Designing a nanobody against a Gluconobacter cupin

The target is the cupin type-2 domain-containing protein from Gluconobacter wancherniae.

Target sequence: MRALFVSIVALSAPALAHAQHLDASKVSVIHPKSGVDMQELLGQGAALNSARQSIARFSIAPGTEYPESYNRASEEIFIVIAGRGTVWLDGKAQSLNTGDLVKIAPGVRHKVRADANVALSFYAISAPPFRPDDYVQTH

Starting nanobody, numbered sequentially along its chain: QVQLVESGGGLVRTGGSLRLSCAASGSGVSIWLVKWYRQAPGLQREWIATILNEDYTKYASSVEGRFTGSRENEETVYLYLNNLEPEDTAVYYCEVFLRPTWQWYWGQGTQVTVSS

This is the structural model for those sequences.
Amino acid sequence: MRALFVSIVALSAPALAHAQHLDASKVSVIHPKSGVDMQELLGQGAALNSARQSIARFSIAPGTEYPESYNRASEEIFIVIAGRGTVWLDGKAQSLNTGDLVKIAPGVRHKVRADANVALSFYAISAPPFRPDDYVQTH
Amino acid sequence: QVQLVESGGGLVRTGGSLRLSCAASGSGVSIWLVKWYRQAPGLQREWIATILNEDYTKYASSVEGRFTGSRENEETVYLYLNNLEPEDTAVYYCEVFLRPTWQWYWGQGTQVTVSS
């Protein structure tokens, strides 16, 4: 009589409990402001847990503006994935087109607006990760 | 709708202890970060603590070593007030950032009174 022994050693490791792949279509959409959709994709306590950076996906309805803010410590990058709009960096306007990147240094005031007739979608990447106490609304 | 309720205030003698509670109510919300403040009569509101997790806690020098923040669960956090002095008499407030609302919320405050 032989018993089959299966050793499962690596399955109890804490690192194996964290997802390494994400189907973003299954991530809840939140609405930090009317006309603004956001998905928290990666970061501390996000769908993909990370202590090194954060990634959110934004969709801004036509003609809608996300209010001005800055980050105390984090560098933020926008990667425009669809549509058109405008970003202001310390009050200076810059047109946004699909495929554009924006680098936003710590302390730089920024706001973004979708064009009047087309939505604007982008990834927002922050390193260090977004934290609420690093985020300062100026309006 | 989301509501934030502080509790646990009261009257205590010098040297006593209290546990303040900050609880978020609402469908599916969780506290990501809590800040604690207090406002003594006639003074400006004073920041006293920021608690994100066990590795990120900050305290004002006036309370460090006496006050300790902790998390009970996703919706409730505590502030332990130890070795209380009459100068700690104030209304205590929590300000929290919630998931999934992605907003800051203030509680209504809880009174702490420390008698001689």

The structures and binding outcomes described here are computational predictions, and none comes from a laboratory assay.

What happens when the nanobody's CDR3 loop receives R99→N + Q103→L? The pair is predicted to be severely damaging, so the starting design remains the current lead. Binder R99 forms a salt bridge with target E40 and a hydrogen bond to the backbone of target Q44, while binder Q103 only grazes target P32. The candidate cannot be placed reliably on the target, so its contacts are unknown. Asparagine has neither the reach nor the charge of arginine, which makes position 99 the likelier cause.

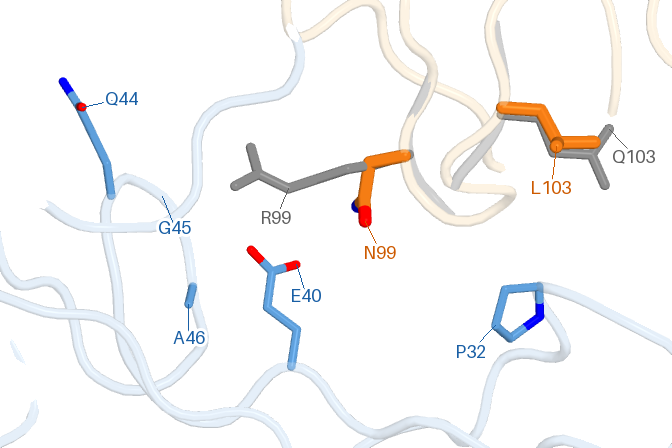
R99→N + Q103→L overlaid on the earlier design's pose, with old side chains in gray, new ones in orange, and target P32, E40, Q44, G45 and A46 in blue. Dashes in these pictures mark polar contacts in a single prediction; the text follows the consensus of the predictions, so the two can differ.

How does the same loop respond to two larger side chains, F97→W + T101→Y? This candidate is predicted to be advantageous and becomes the current lead, carrying both substitutions forward. Binder F97 rests against target F130 and P132, and the broader tryptophan ring keeps those contacts while also reaching target Y135. Binder position 101 skims target P32 before and after, and binder K35 now settles against target D133. Fuller coverage of the aromatic and proline surface by W97 is a plausible explanation, though the two substitutions are not tested separately.

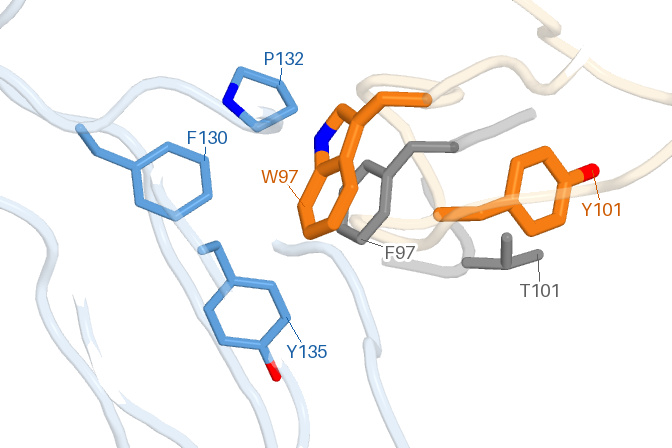
F97→W + T101→Y beside target F130, P132 and Y135.

What about I51→W + R99→Y, which adds aromatic rings to CDR2 and CDR3? The change is predicted to be very harmful and is dropped. Binder I51 has no lasting contact with the target, whereas R99 holds target E40 and the Q44 backbone. No dependable bound arrangement emerges for the candidate. Tyrosine can donate a hydrogen bond but cannot replace a salt bridge, and a bulky tryptophan at 51 might also disturb the nanobody's own fold.

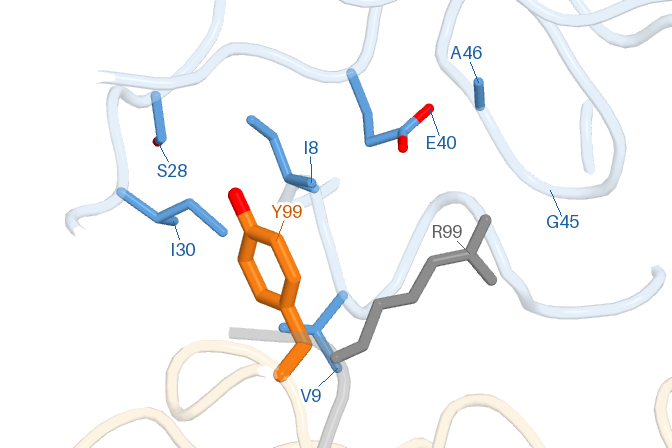
R99→Y with target residues including I30, E40, G45 and A46.

Does CDR2 gain or lose from L52→I + Y56→S? The pair is predicted to be helpful, and both substitutions pass into the current lead. Binder L52 brushes target R131, while binder Y56 lies against R131 and hydrogen bonds to it and to target D133. Neither I52 nor S56 keeps a steady contact. The contacts therefore do not explain the gain, although they suggest that the tyrosine's interactions are dispensable.

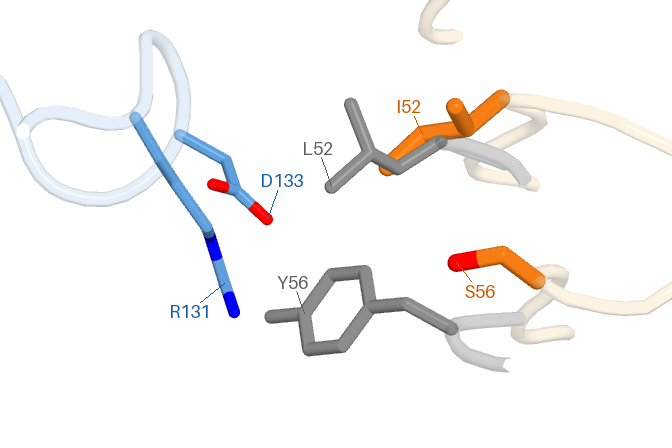
L52→I + Y56→S near target R131 and D133.

What follows from L33→N + Y101→F, in CDR1 and CDR3? This candidate is predicted to be damaging, and the current lead stands. Binder L33 sits against target P132 and D133. Asparagine still meets P132 but exchanges the packing on D133 for a hydrogen bond. At binder position 101, a faint touch on target H31 and P32 shrinks to P32 alone. A polar amide must shed water to enter an interface, and the new bond may not repay that cost.

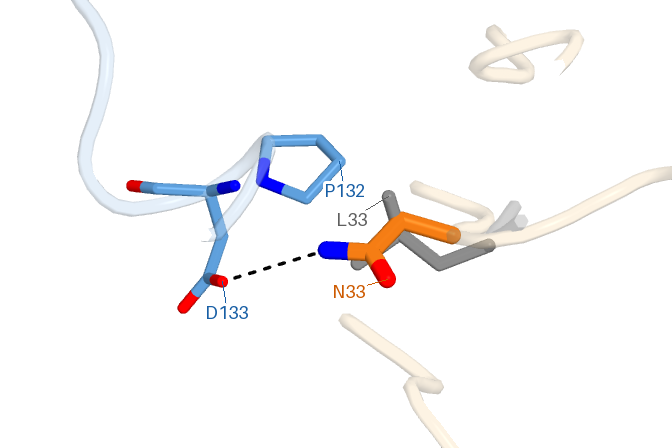
L33→N next to target P132 and D133.

How does methionine fare at that CDR1 position, as part of L33→M + R99→Y? The combination is predicted to be strongly harmful and is not kept. In the current lead, binder L33 covers target P132 and D133, and binder R99 engages target E40, Q44 and G45. The candidate has no trustworthy placement to compare with this. Because R99→Y also appears in an earlier steep decline, suspicion falls on it, and little can be concluded about methionine.

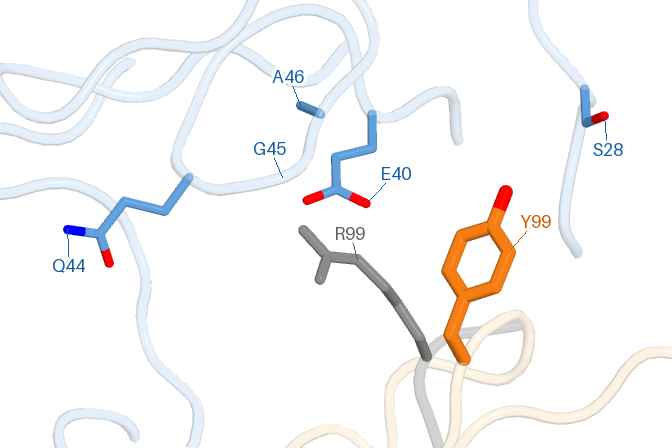
R99→Y superimposed on the earlier design's pose, among target S28, E40, Q44, G45 and A46.

What is the effect of P100→R + W102→F in CDR3? It is predicted to be tolerated, with no clear gain or loss, so the current lead keeps P100 and W102. Binder W102 spreads over target I30, P32, M38, E40 and F130. Phenylalanine retains most of this largely nonpolar patch, giving up E40 and picking up target Y135. Binder position 100 stays at the fringe near target I30, and binder K35 loses its contact with target D133. It appears that either aromatic ring can serve at 102.

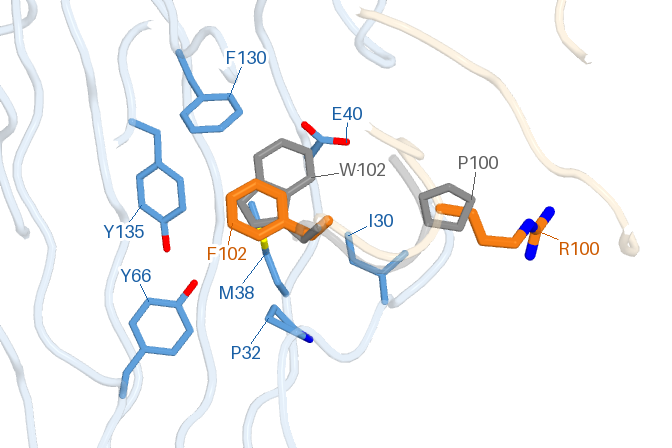
P100→R + W102→F with target I30, P32, M38, E40, Y66, F130 and Y135.

Where does W32→Y + Q103→E, spanning CDR1 and CDR3, take the design? The pair is predicted to be highly damaging and is set aside. Like the tryptophan, binder Y32 rests on target F130 and P132, and it adds a hydrogen bond to the F130 backbone. In the current lead, binder Q103 hydrogen bonds to the backbone of target P32, but E103 makes no stable contact. Target D133 also gains binder W104 as a neighbour and loses binder K35. Glutamate cannot donate a hydrogen bond as glutamine does, and burying the tyrosine hydroxyl may carry a cost, so either substitution could be responsible.

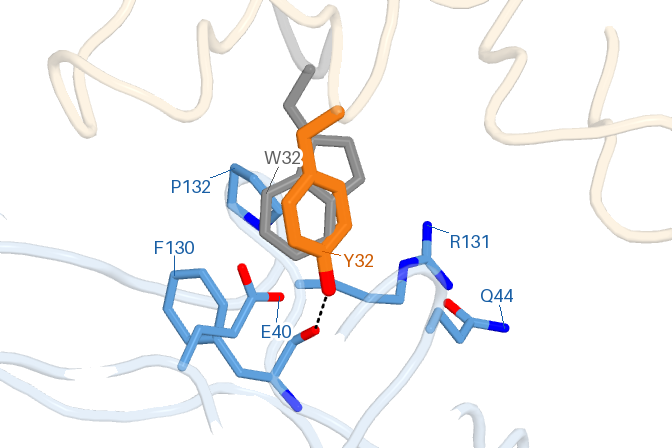
W32→Y amid target E40, Q44, F130, R131 and P132.

What if CDR1 and CDR3 each take an acidic residue, through K35→D + Y101→E? The result is predicted to be very harmful, leaving the current lead in place. Binder K35 lies against target D133, and binder Y101 lightly touches target H31 and P32. The candidate finds no convincing position on the target. Aspartate at 35 would put a negative charge near D133, so repulsion is a reasonable guess, with an unknown contribution from E101.

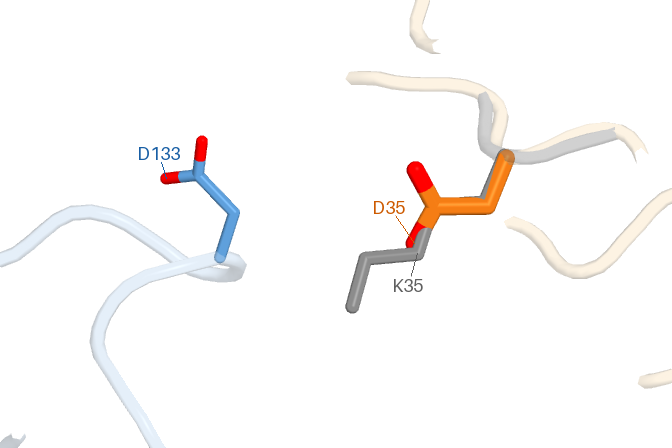
K35→D laid over the earlier design's pose, beside target D133.

How do two smaller CDR3 side chains, W97→Y + R99→S, perform? They are predicted to be severely damaging, and neither is retained. Binder W97 spans target F130, P132 and Y135, while binder R99 reaches target E40, Q44 and G45. With both replaced, the modelled complex is too uncertain to read. Serine is short and uncharged, and tyrosine offers less nonpolar surface than tryptophan, so both parts of the interface may suffer.

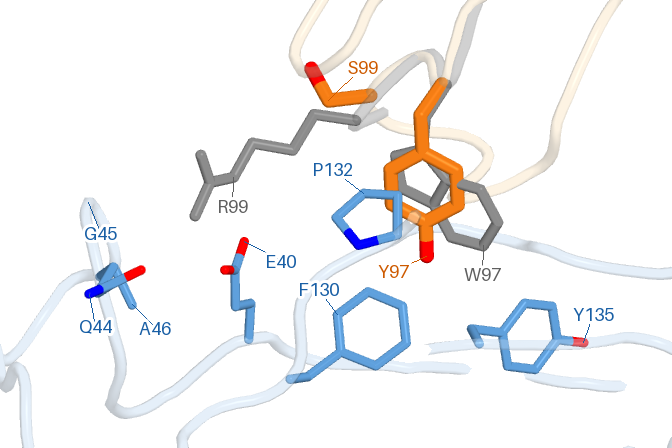
W97→Y + R99→S on the earlier design's pose, with target E40, Q44, G45, A46, F130, P132 and Y135.

And what if that tyrosine has a different partner, in W97→Y + Y101→M? This candidate is also predicted to be strongly harmful and is discarded. It too lacks a reliable bound structure, even though R99 is present. Binder Y101 only skirts target H31 and P32, so the loss of W97 from target F130, P132 and Y135 is the more probable cause. Since the starting design is modelled with a defined interface using F97, the hydroxyl may matter as well as the smaller ring.

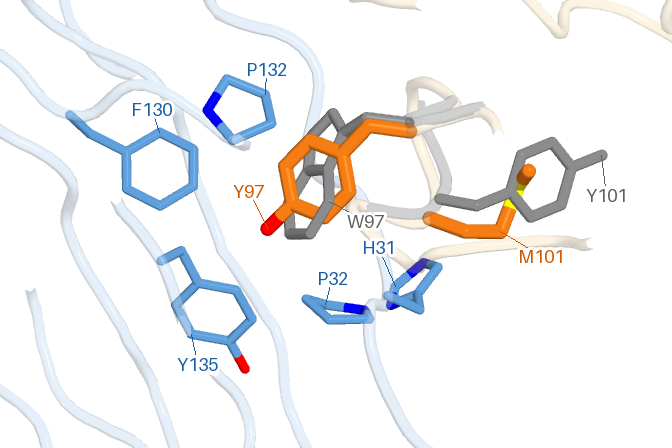
W97→Y + Y101→M overlaid on the earlier design's pose, with target H31, P32, F130, P132 and Y135.

What comes of L33→Y + R99→E, a ring in CDR1 and an acid in CDR3? The pair is predicted to be highly damaging, and the current lead is unchanged. No credible placement is found. The charge reversal would turn binder R99's salt bridge with target E40 into a meeting of like charges. Tyrosine might also crowd the spot where binder L33 meets target P132 and D133.

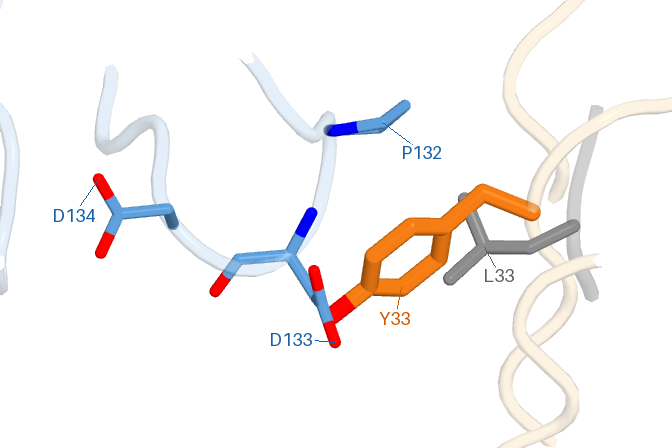
L33→Y placed on the earlier design's pose, near target P132, D133 and D134.

How do the branched residues of L33→I + Y101→V suit those two loops? They are predicted to be harmful, though less so than the previous pair, and are not adopted. Binder I33 contacts target P132 and D133 just as leucine does, binder V101 still grazes target P32 but no longer H31, and binder K35 parts from target D133. These modest differences do not clearly explain the decline. Isoleucine branches closer to the backbone than leucine and may fit less well, or the tyrosine at 101 may contribute more than its light contacts imply.

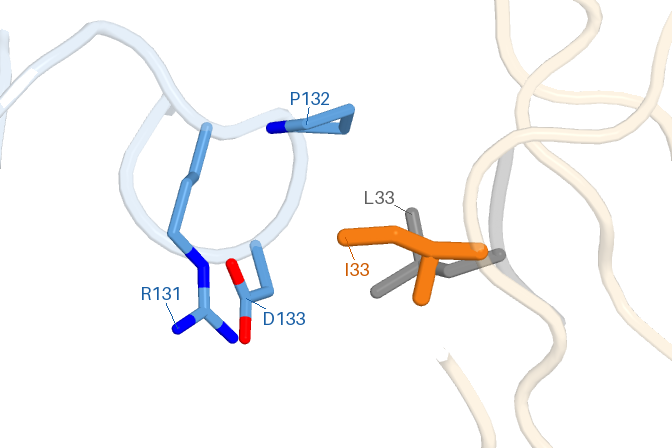
L33→I alongside target R131, P132 and D133.

What does W32→F + P100→E do, again in CDR1 and CDR3? It is predicted to be advantageous, and this candidate takes over as the current lead. Binder F32 preserves the tryptophan's contacts with target F130 and P132 and adds target Q44. Binder P100 brushes target I30 and H31, and E100 brushes only I30. Elsewhere, binder S56 gains a hydrogen bond to target R131, and binder W104 meets target D133 as binder K35 leaves it. A compact ring without a hydroxyl may let the nanobody seat better, although E100 could share the credit.

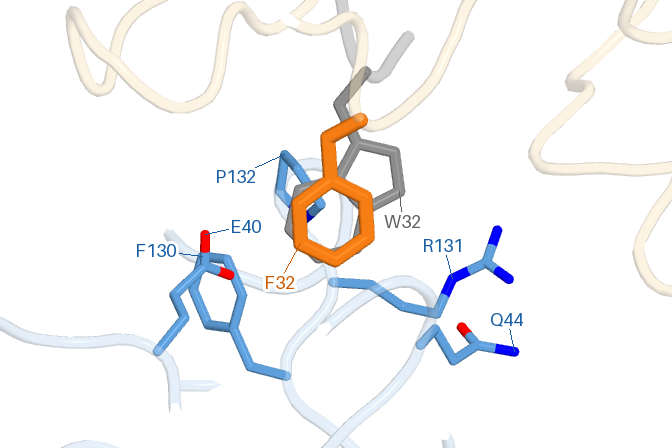
W32→F surrounded by target E40, Q44, F130, R131 and P132.

How does this design respond to S56→Q + R99→N, in CDR2 and CDR3? The substitutions are predicted to be very damaging and are left behind. They replace binder S56, which hydrogen bonds to target R131, and binder R99, which engages target E40, Q44 and G45. The candidate's position on the target is unresolved. Losing the arginine is again the likeliest cause, as every candidate without it falls steeply, whatever the accompanying substitution.

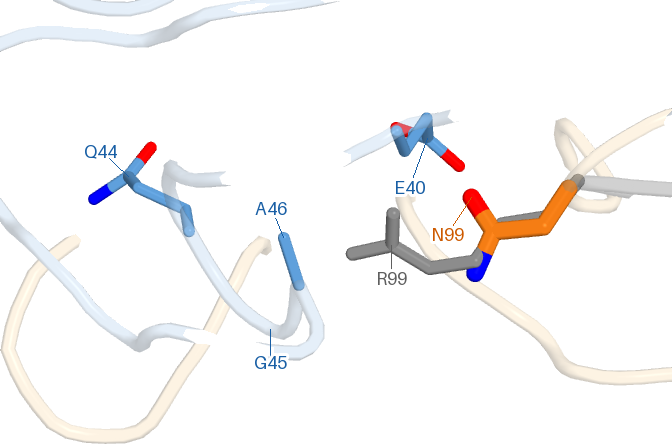
R99→N superimposed on the earlier design's pose, with target E40, Q44, G45 and A46.

The best design overall carries W32→F + L52→I + Y56→S + F97→W + P100→E + T101→Y. Together these substitutions are predicted to be strongly advantageous over the start, and the interface is modelled with confidence.

Final sequence: QVQLVESGGGLVRTGGSLRLSCAASGSGVSIFLVKWYRQAPGLQREWIATIINEDSTKYASSVEGRFTGSRENEETVYLYLNNLEPEDTAVYYCEVWLREYWQWYWGQGTQVTVSS

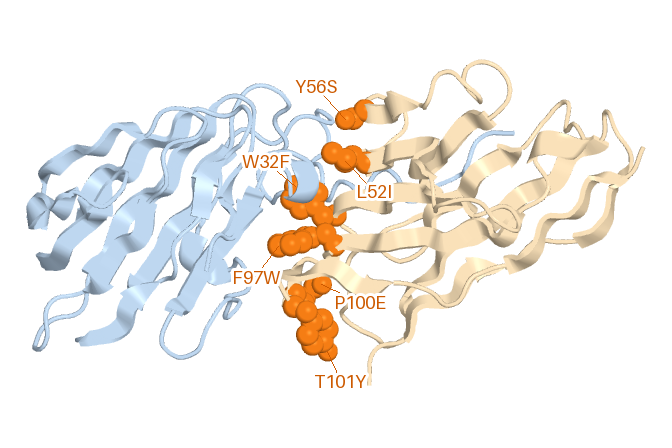
The whole final complex, with the target in pale blue, the binder in pale orange, and side chains that differ from the start as orange spheres.

For this target, the predictions favor a binder that surrounds target F130 and P132 with nonpolar side chains. On the binder, that means phenylalanine at 32, leucine at 33, and tryptophan at 97 and 104, though 104 is never varied. Binder position 102 extends this cover toward target I30, P32 and M38 and appears to accept tryptophan or phenylalanine. The clearest polar preference is arginine at binder position 99, long and positive enough to pair with target E40 while reaching the Q44 backbone. A small serine suffices at binder position 56, beside target R131, and binder position 100 seems to accommodate either charge.

The predictions argue against replacing binder R99, placing tyrosine at 97, or putting an acid at 35 near target D133. They also disfavor the candidates that replace L33, and the pair W32→Y + Q103→E. Each of these lessons is inferred from paired substitutions. Across them, an added hydrogen bond is no guarantee of better predicted binding, and the favored designs combine well-fitted nonpolar contacts with the salt bridge to target E40.